# Supplementary Note: Sequential edits to a nanobody modelled against ribosomal protein bS6

The target was bS6 from an Acidimicrobiaceae bacterium, a protein of the small ribosomal subunit; the sequence shown may be only one domain of it. The binder was a nanobody of 124 residues. Both chains are numbered sequentially, so the binder's numbers may differ from antibody schemes.

Target sequence: MRLYEIVTIIDSALEDDQIKAIVDKIVDITKTGGGSLRHVDRWGRRRFAYEMADRWEGYYVIVEIEATPEIVAEINRTLSISDGVLRHKSVRITDKAIAARIPRPPRAPQSVAN

Starting binder sequence: EVQLVESGGGLVQPGGSLRLSCAASGRIIRINSMGWYRQAPGKGRELVAGILSPSGVTGYADSVKGRFTISRDNAKNTLYLQMNSLRPEDTAVYYCAFRVEIEGGGIIVPRDYWGQGTLVTVSS

In silico complex, binder last:
Amino acid sequence: MRLYEIVTIIDSALEDDQIKAIVDKIVDITKTGGGSLRHVDRWGRRRFAYEMADRWEGYYVIVEIEATPEIVAEINRTLSISDGVLRHKSVRITDKAIAARIPRPPRAPQSVAN
Amino acid sequence: EVQLVESGGGLVQPGGSLRLSCAASGRIIRINSMGWYRQAPGKGRELVAGILSPSGVTGYADSVKGRFTISRDNAKNTLYLQMNSLRPEDTAVYYCAFRVEIEGGGIIVPRDYWGQGTLVTVSS
Repeated sequence: MRLYEIVTIIDSALEDDQIKAIVDKIVDITKTGGGSLRHVDRWGRRRFAYEMADRWEGYYVIVEIEATPEIVAEINRTLSISDGVLRHKSVRITDKAIAARIPRPPRAPQSVAN
Repeated sequence: EVQLVESGGGLVQPGGSLRLSCAASGRIIRINSMGWYRQAPGKGRELVAGILSPSGVTGYADSVKGRFTISRDNAKNTLYLQMNSLRPEDTAVYYCAFRVEIEGGGIIVPRDYWGQGTLVTVSS
């Protein structure tokens, strides 16, 4: 089992029960495949800008699971055909992935005294 | 305003231990991640360890695995680094780093914060 985050951007016009149904698909596939749910993190309606990627407004949900690559592949396939899922991405959480989320301290600015 | 205050640095002999603390003050709506960077003299900044919130998943640089342990106290918005089996090459200024959400102008916005650094010197 490996740790994954399933980042899902859902059409913000959907009702809460429709959003829940999408999240439930991810959880059900995970459990049926023998994995486990660690956490569901609902960011809610947001506008996101990513370097070199499209700006996208939607309902953001992050689902953390312990799963096999096969479970993740089934989740990705299912989300790709799910109405209301605008974008999705699965990320394996490694030391490098965690490191990328820790903000690097800025270099101290050079000060010029007046 | 959010401020990070580091403590626990100092001079220690090789093989010794230190525990660093980083306490966040101010109004924080949500912490997304926390971690420690270090910068040795004449070198770049190196990630040491990180912890994701709320899940608590941790990651470490290869150079510190098995010797350092990152942990947190969510109730106190405080981050820790237990450093064991210290070596001279661990000598550096250690910086805590938080990625958080705060309230600004009636909305929730992401912000990054850093401490001023605490010096760890490992020497005989």

Every structure, contact and change in affinity below was computed rather than measured, and should be read as a prediction.

In the starting model, the binder's framework held the target's proline-rich tail. Y37, R45, Y95 and W114 lay against the target's stretch from I102 to P106, and L47 rested on A99 and I102. Binder K65 formed a salt bridge with target D95. CDR1 supplied R30, which paired with target D41 and covered W43, and S33, whose side chain bonded to the backbone of R101. In CDR2, L52 sat on target I98 and R101, P54 on H39 and V57 on L3, while S55 hydrogen-bonded to E64. In CDR3, A97, R99 and D112 all met target P103, and E101 paired with R46. Each trial below was built on the running best, which at first was this design.

## 1. G50L and T58E

Both edits fell in CDR2. G50 made only slight contact with target I98 and I102, and T58 was similarly light against D95 and I98. Where G50L and T58E were made together, this binder's predicted affinity slipped by a large margin, and the running best was kept. The model gave no dependable placement, so no new contacts could be read. Leucine's bulk in place of glycine, or a second negative charge near target D95, may have been responsible; the pair does not say which.

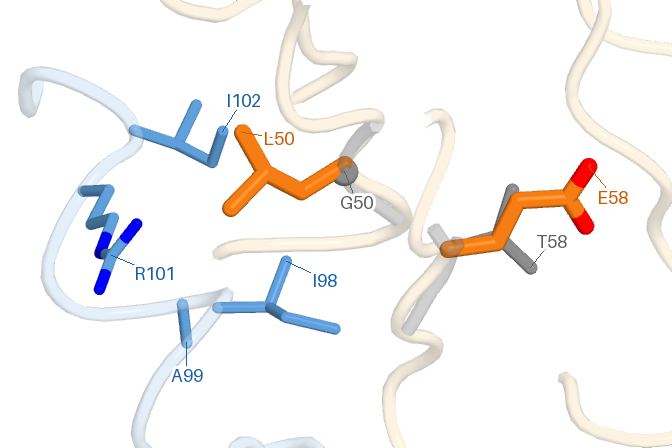
Close-up of G50L and T58E laid onto the earlier design's pose, with old side chains gray, new ones orange and target residues I98, A99, R101 and I102 blue. Here and below, any dashes link polar atoms that lie close in one sampled model; the description keeps to bonds found in a majority of the models.

## 2. I51M and D112F

I51, in CDR2, lightly touched target I98 and I102. D112, in CDR3, rested against target P103. Annotation for I51M with D112F: affinity-neutral, by prediction. The running best was retained. M51 kept the same light contacts and F112 still lay against P103. Both edits left nonpolar side chains facing largely nonpolar neighbours, which probably explains the small effect.

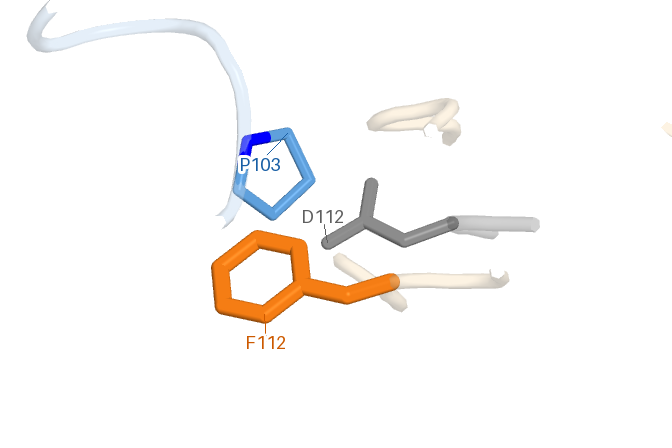
Close-up of D112F beside target residue P103.

## 3. R30P and G59Y

R30, in CDR1, formed a salt bridge with target D41 and covered W43. G59, in CDR2, had slight contact with target D95 and I98. The R30P, G59Y variant was set against the running best, and its predicted binding to the target was found to be far inferior. It was not carried forward, and its modelled position was too uncertain to yield contacts. Proline has no charge with which to answer D41, a likely contributor, though G59Y was not tested separately.

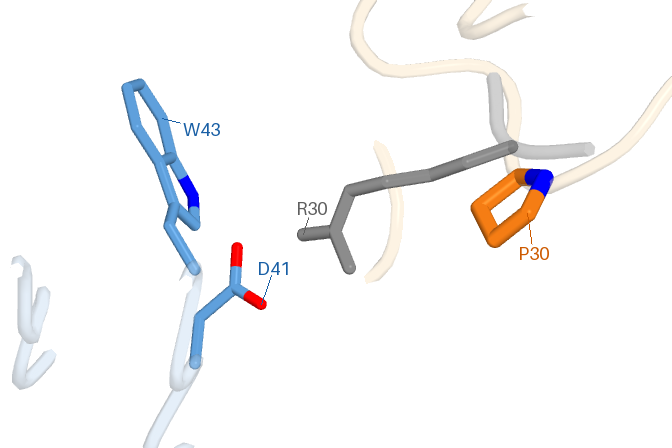
Close-up of R30P laid onto the earlier design's pose, with target residues D41 and W43.

## 4. P54A and A97V

P54, in CDR2, lay on target H39, and A97, in CDR3, lay on target P103. Seemingly, the P54A, A97V variant's predicted affinity for the target, compared with that of the running best, was lower. The running best stood. No reliable pose emerged to show what replaced the old contacts. Valine's added bulk beside P103 is one possible cause, but the two edits could not be separated here.

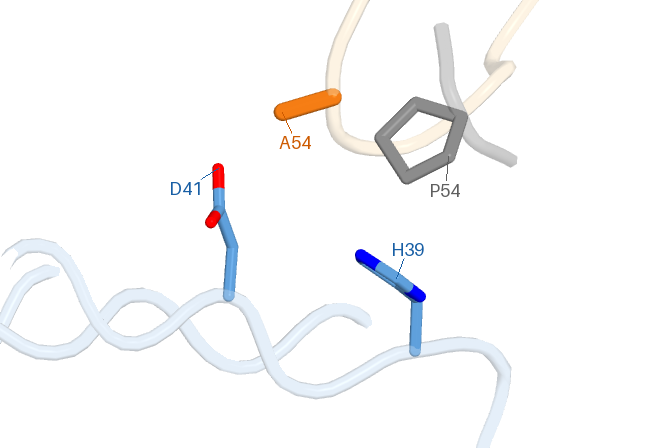
Close-up of P54A, with target residues H39 and D41.

## 5. I51M and S55R

I51 again offered light contact with target I98 and I102, while the neighbouring CDR2 residue S55 hydrogen-bonded to target E64. Where I51M and S55R were made, this binder's predicted affinity was preserved, and the running best did not change. M51 kept only the light touch on I102. R55 reached target R38, H39 and E64, forming a salt bridge with E64 but also placing its positive charge near that of R38. The attraction and the repulsion may have roughly cancelled.

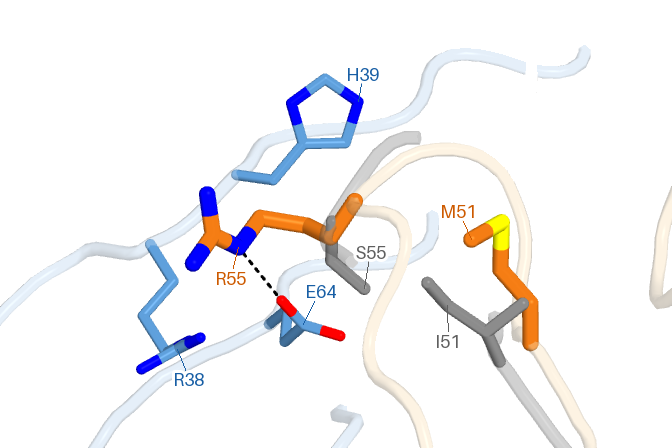
Close-up of S55R and I51M, with target residues R38, H39 and E64.

## 6. R99E and D112S

Both CDR3 residues, R99 and D112, rested against target P103. Annotation for R99E with D112S: predicted affinity-neutral. The running best carried on unchanged. E99 and S112 both stayed against P103. Elsewhere, binder I107 gained contact with target R47, while binder Y95 lost its contact with P105. Since P103 has no charge, reversing the charge at position 99 may have mattered little.

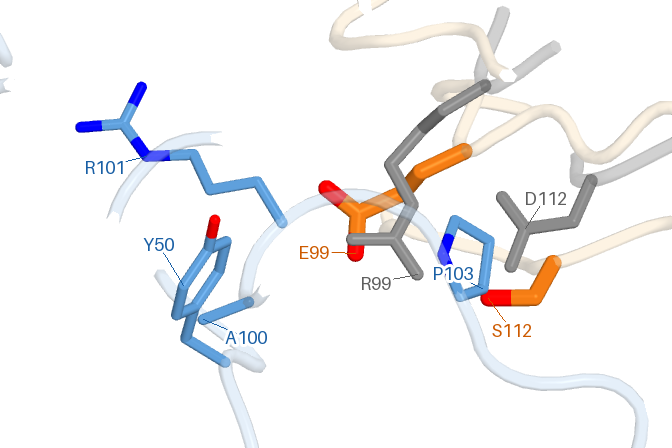
Close-up of R99E and D112S, with target residues Y50, A100, R101 and P103.

## 7. E101K and D112R

E101, in CDR3, held a salt bridge with target R46; D112 was the familiar neighbour of target P103. The E101K, D112R variant was set against the running best, and its binding to the target was predicted to be inferior. It was set aside. The new arrangement could not be modelled with confidence. Lysine would put a positive charge opposite the positive R46, so repulsion there is a plausible reason, with the share of D112R unknown.

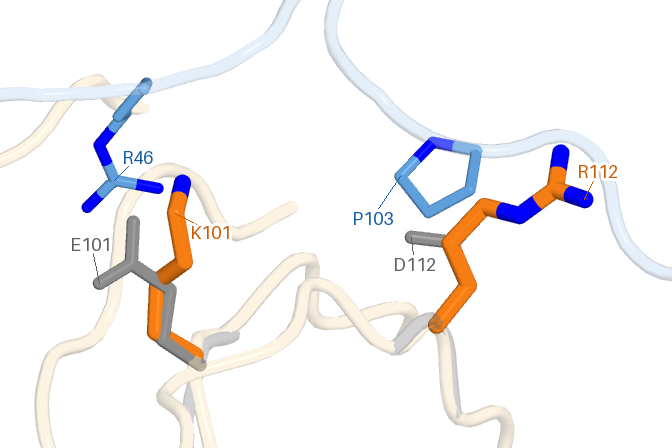
Close-up of E101K and D112R laid onto the earlier design's pose, with target residues R46 and P103.

## 8. V57T and F98G

V57, in CDR2, covered target L3, and F98, in CDR3, only grazed target P103. Seemingly, the V57T, F98G variant's predicted affinity for the target, compared with that of the running best, was higher. This variant became the running best. T57 hydrogen-bonded to target R38 and E64, and G98 still only grazed P103. S55 gained contact with H39, while R99 lost its contact with P103. Threonine's polar group probably suited the charged pair better than valine did, although the edits were made together.

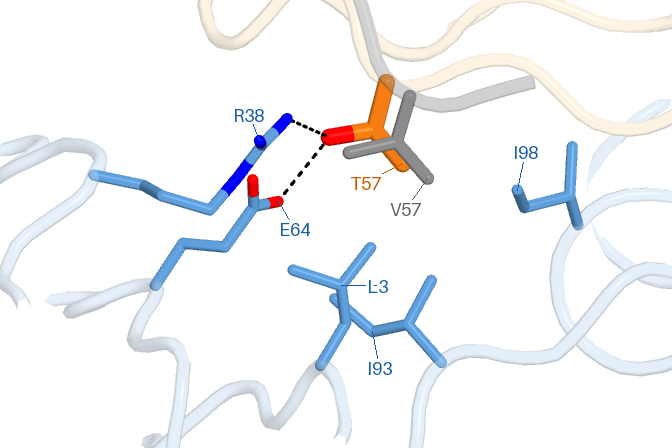
Close-up of V57T, with target residues L3, R38, E64, I93 and I98.

## 9. P54A, A97S, G98F and I107P

In the new running best, P54 lay on target H39 and D41, and A97 on P103. G98 grazed P103, and I107, also in CDR3, had no steady target contact. G98F restored the starting residue. Where P54A, A97S, G98F and I107P were made, this binder's predicted affinity climbed, and the four edits were carried forward. A54 kept D41 but not H39. S97 stayed against P103 and added a side-chain hydrogen bond to its backbone, a likely but unisolated source of the gain. F98 remained a light contact, P107 had no steady one, and R99 regained P103.

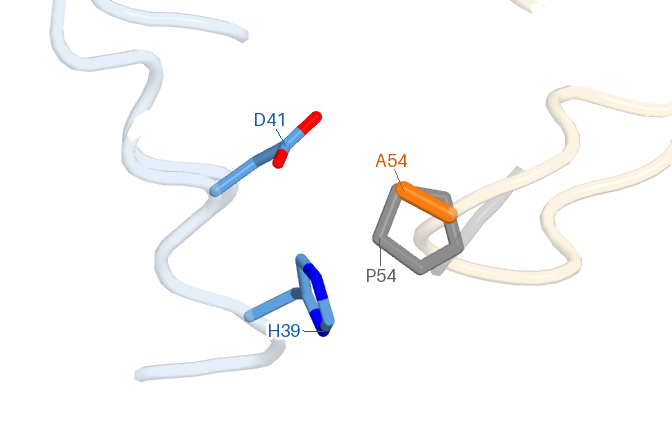
Close-up of P54A, with target residues H39 and D41.

## 10. G104P and V109I

Neither CDR3 residue, G104 nor V109, had a steady contact with the target. Annotation for G104P with V109I: affinity-enhancing, as predicted. The variant became the running best. P104 and I109 still made no steady contact themselves, but the unedited I108 between them now lay on target W43 and Y60. The edits may have helped indirectly, by reshaping the loop so that this nonpolar side chain met the aromatic pair.

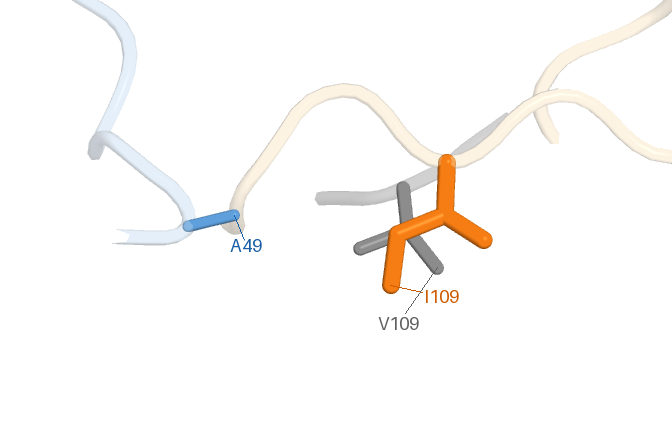
Close-up of V109I, with target residue A49.

## 11. G35R and I51S

G35, in CDR1, lightly touched target I102; I51 lightly touched I98 and I102. The G35R, I51S variant was set against the running best, and its predicted binding to the target was found to be far inferior. The running best was kept, and the variant's own contacts could not be resolved. Arginine brought both size and charge to a glycine position near nonpolar I102, a probable difficulty, while serine made position 51 polar.

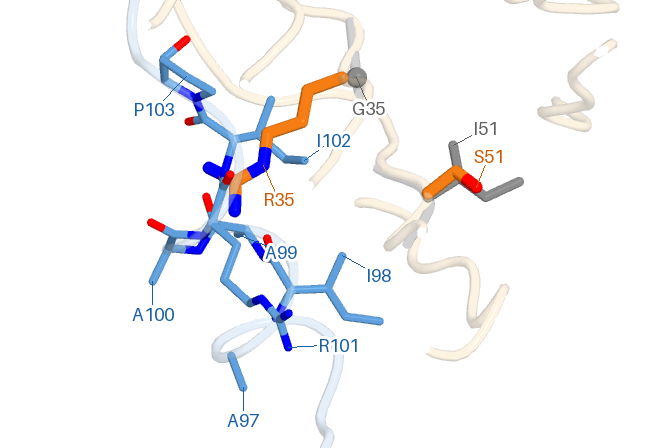
Close-up of G35R and I51S laid onto the earlier design's pose, with target residues A97, I98, A99, A100, R101, I102 and P103.

## 12. R30N and S33Q

R30 still paired with target D41 and covered W43, though it also sat near the like-charged R46. S33 used its side chain to bond to the backbone of target R101. Seemingly, the R30N, S33Q variant's predicted affinity for the target, compared with that of the running best, was much lower. It was dropped, with no trustworthy pose to examine. Asparagine is uncharged and cannot form the salt bridge with D41, which probably contributed; the effect of S33Q remained unseparated.

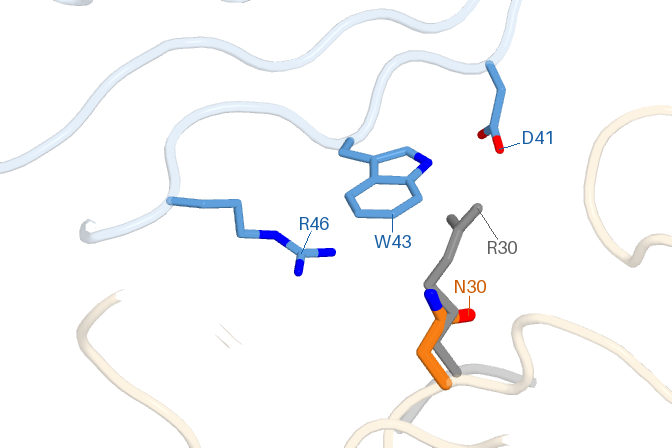
Close-up of R30N laid onto the earlier design's pose, with target residues D41, W43 and R46.

## 13. L52D and D112G

L52, in CDR2, covered target I98 and R101, and D112 lay against P103. Where L52D and D112G were made, this binder's predicted affinity slipped heavily, and the running best remained in place. The model did not fix the variant's position well enough to list contacts. Replacing a nonpolar side chain with a charged one beside I98 is a likely cause, but D112G could also have taken part.

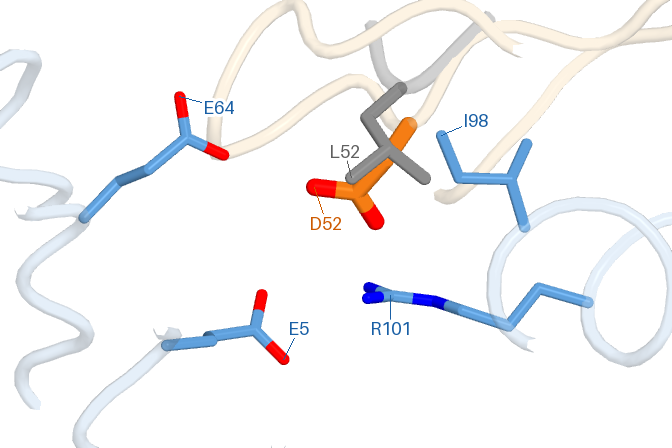
Close-up of L52D laid onto the earlier design's pose, with target residues E5, E64, I98 and R101.

## 14. T57V and S97A

This pair restored two starting residues. T57 hydrogen-bonded to target R38 and E64, and S97 bonded to the backbone of P103. Annotation for T57V with S97A: affinity-reducing, by prediction. The running best was unchanged. V57 returned to target L3 and A97 still lay on P103, but the hydrogen bonds at both positions were gone. S33 gained contact with R101, while Y60's backbone bond to D95 and D62's proximity to D95 disappeared. The lost polar contacts probably outweighed the nonpolar one regained.

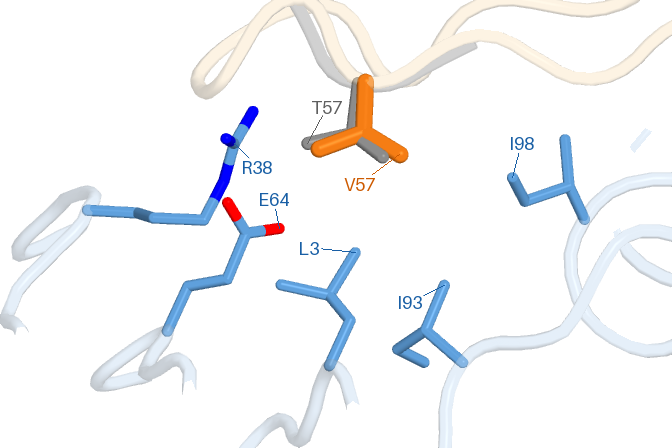
Close-up of T57V, with target residues L3, R38, E64, I93 and I98.

## 15. I51K and P107I

I51 kept its light contact with target I98 and I102, and P107 now rested on target R47. The I51K, P107I variant was set against the running best, and its predicted binding to the target was found to be far inferior. It was not adopted. K51 touched the same two residues, but I107 had no steady contact. S33 gained R101; S55 lost H39, and the Y60 and D62 contacts with D95 vanished. A charged lysine near two isoleucines was probably unfavourable, though P107I may have contributed.

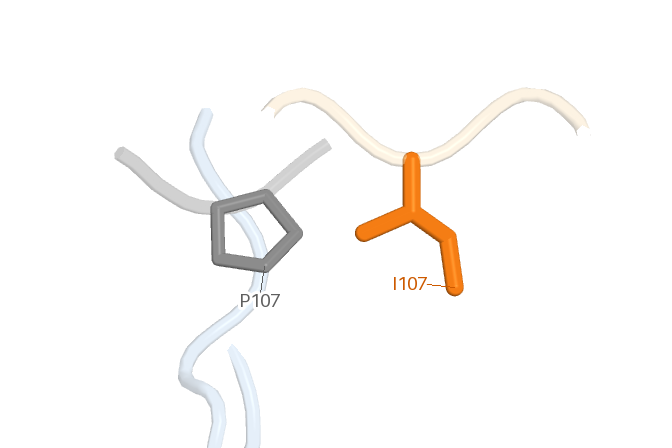
Close-up of P107I, with the old binder laid onto the new pose and no target residue close enough to be drawn.

## 16. M34Y and D112E

M34, in CDR1, lightly touched target I102, and D112 lay against P103. Seemingly, the M34Y, D112E variant's predicted affinity for the target, compared with that of the running best, was much lower. The running best was kept. No dependable contacts could be assigned to either new residue. D112E preserved the charge, so the larger, more polar tyrosine at position 34 is the likelier problem, but this was not isolated.

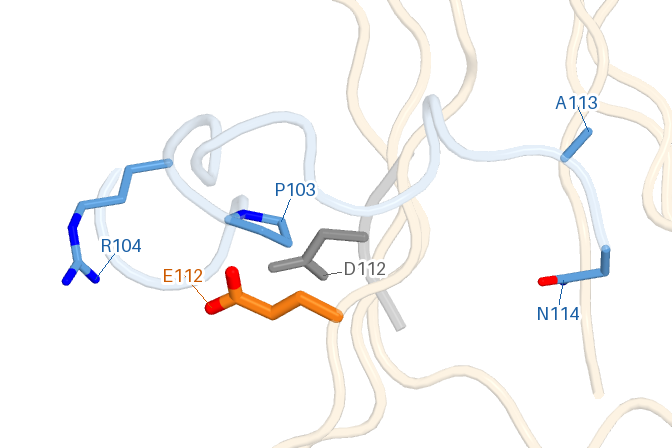
Close-up of D112E, with target residues P103, R104, A113 and N114.

## 17. P107L and D112Q

P107 rested on target R47 and D112 on target P103. Where P107L and D112Q were made, this binder's predicted affinity slipped, and the variant was not carried forward. L107 and Q112 kept those same contacts. The losses lay elsewhere: L52 no longer met target I98, and I108 left W43 and Y60. Reduced nonpolar contact may explain the decline, without showing which edit caused it.

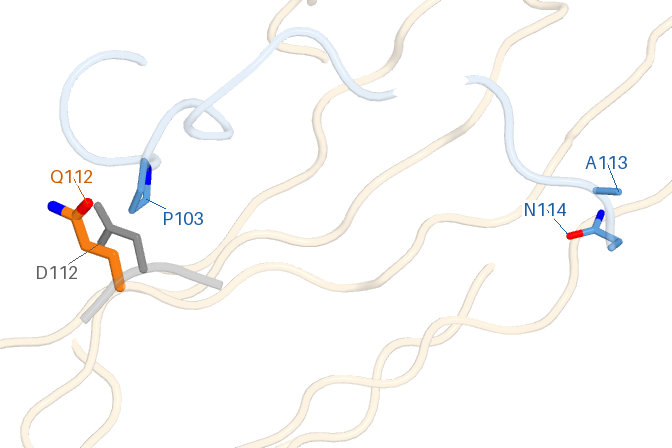
Close-up of D112Q, with target residues P103, A113 and N114.

## Final design

The running best after the last trial was the design from trial 10. It differed from the start by P54A, V57T, A97S, G104P, I107P and V109I, and its predicted affinity was far higher than that of the start.

Final binder sequence: EVQLVESGGGLVQPGGSLRLSCAASGRIIRINSMGWYRQAPGKGRELVAGILSASGTTGYADSVKGRFTISRDNAKNTLYLQMNSLRPEDTAVYYCSFRVEIEPGGPIIPRDYWGQGTLVTVSS

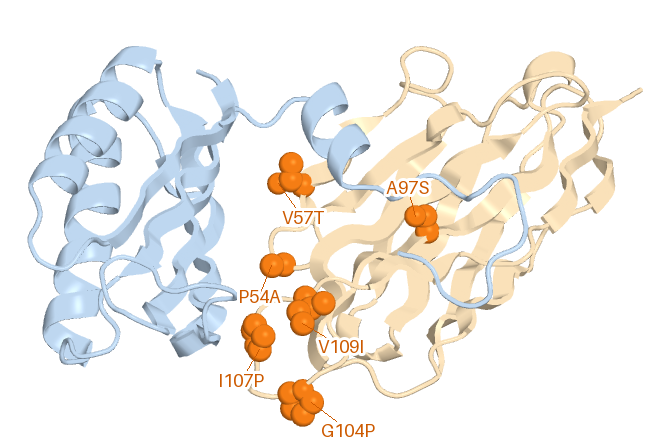
The whole final complex, with the target pale blue, the binder pale orange and the side chains that differ from the start shown as orange spheres.

## What this target wants from a binder

The predictions favor complementary charge at two places. Position 30 suits a positive side chain facing target D41, since neither proline nor asparagine served there, and position 101 suits a negative one facing R46. Both lessons keep some doubt, because each edit had a partner.

Around target I98 and I102, the predictions favor nonpolar side chains. Leucine at 52 is worth keeping. Position 51 accepted methionine twice, whereas the variants with serine or lysine there fared far worse. Large or charged replacements at 34, 35 and 50 are best avoided, again with the caution that none was tested alone.

Small polar side chains suit two other positions. Threonine at 57 can bond to target R38 and E64, and serine at 97 can bond to the backbone of P103. The variants that introduced them improved, and reverting both together weakened the prediction. Valine at 97 appeared only in a variant that did worse. Alanine at 54 appeared in one losing and one winning combination, so it is acceptable in the right company. Serine at 55 is sufficient, as arginine brought no predicted gain.

In CDR3, I108 should be free to reach target W43 and Y60. Proline at 104 and isoleucine at 109 accompanied that contact, which shows that residues away from the target may still matter. Proline at 107 is the safer choice, since variants replacing it with isoleucine or leucine did worse. Position 112 tolerated phenylalanine and serine in neutral pairs; its other replacements came in losing pairs and cannot be judged.

The framework contacts with the target's tail, made by Y37, R45, L47, Y95 and W114, and the K65 salt bridge with D95 were never edited. Keeping them is prudent, but their individual importance remains untested.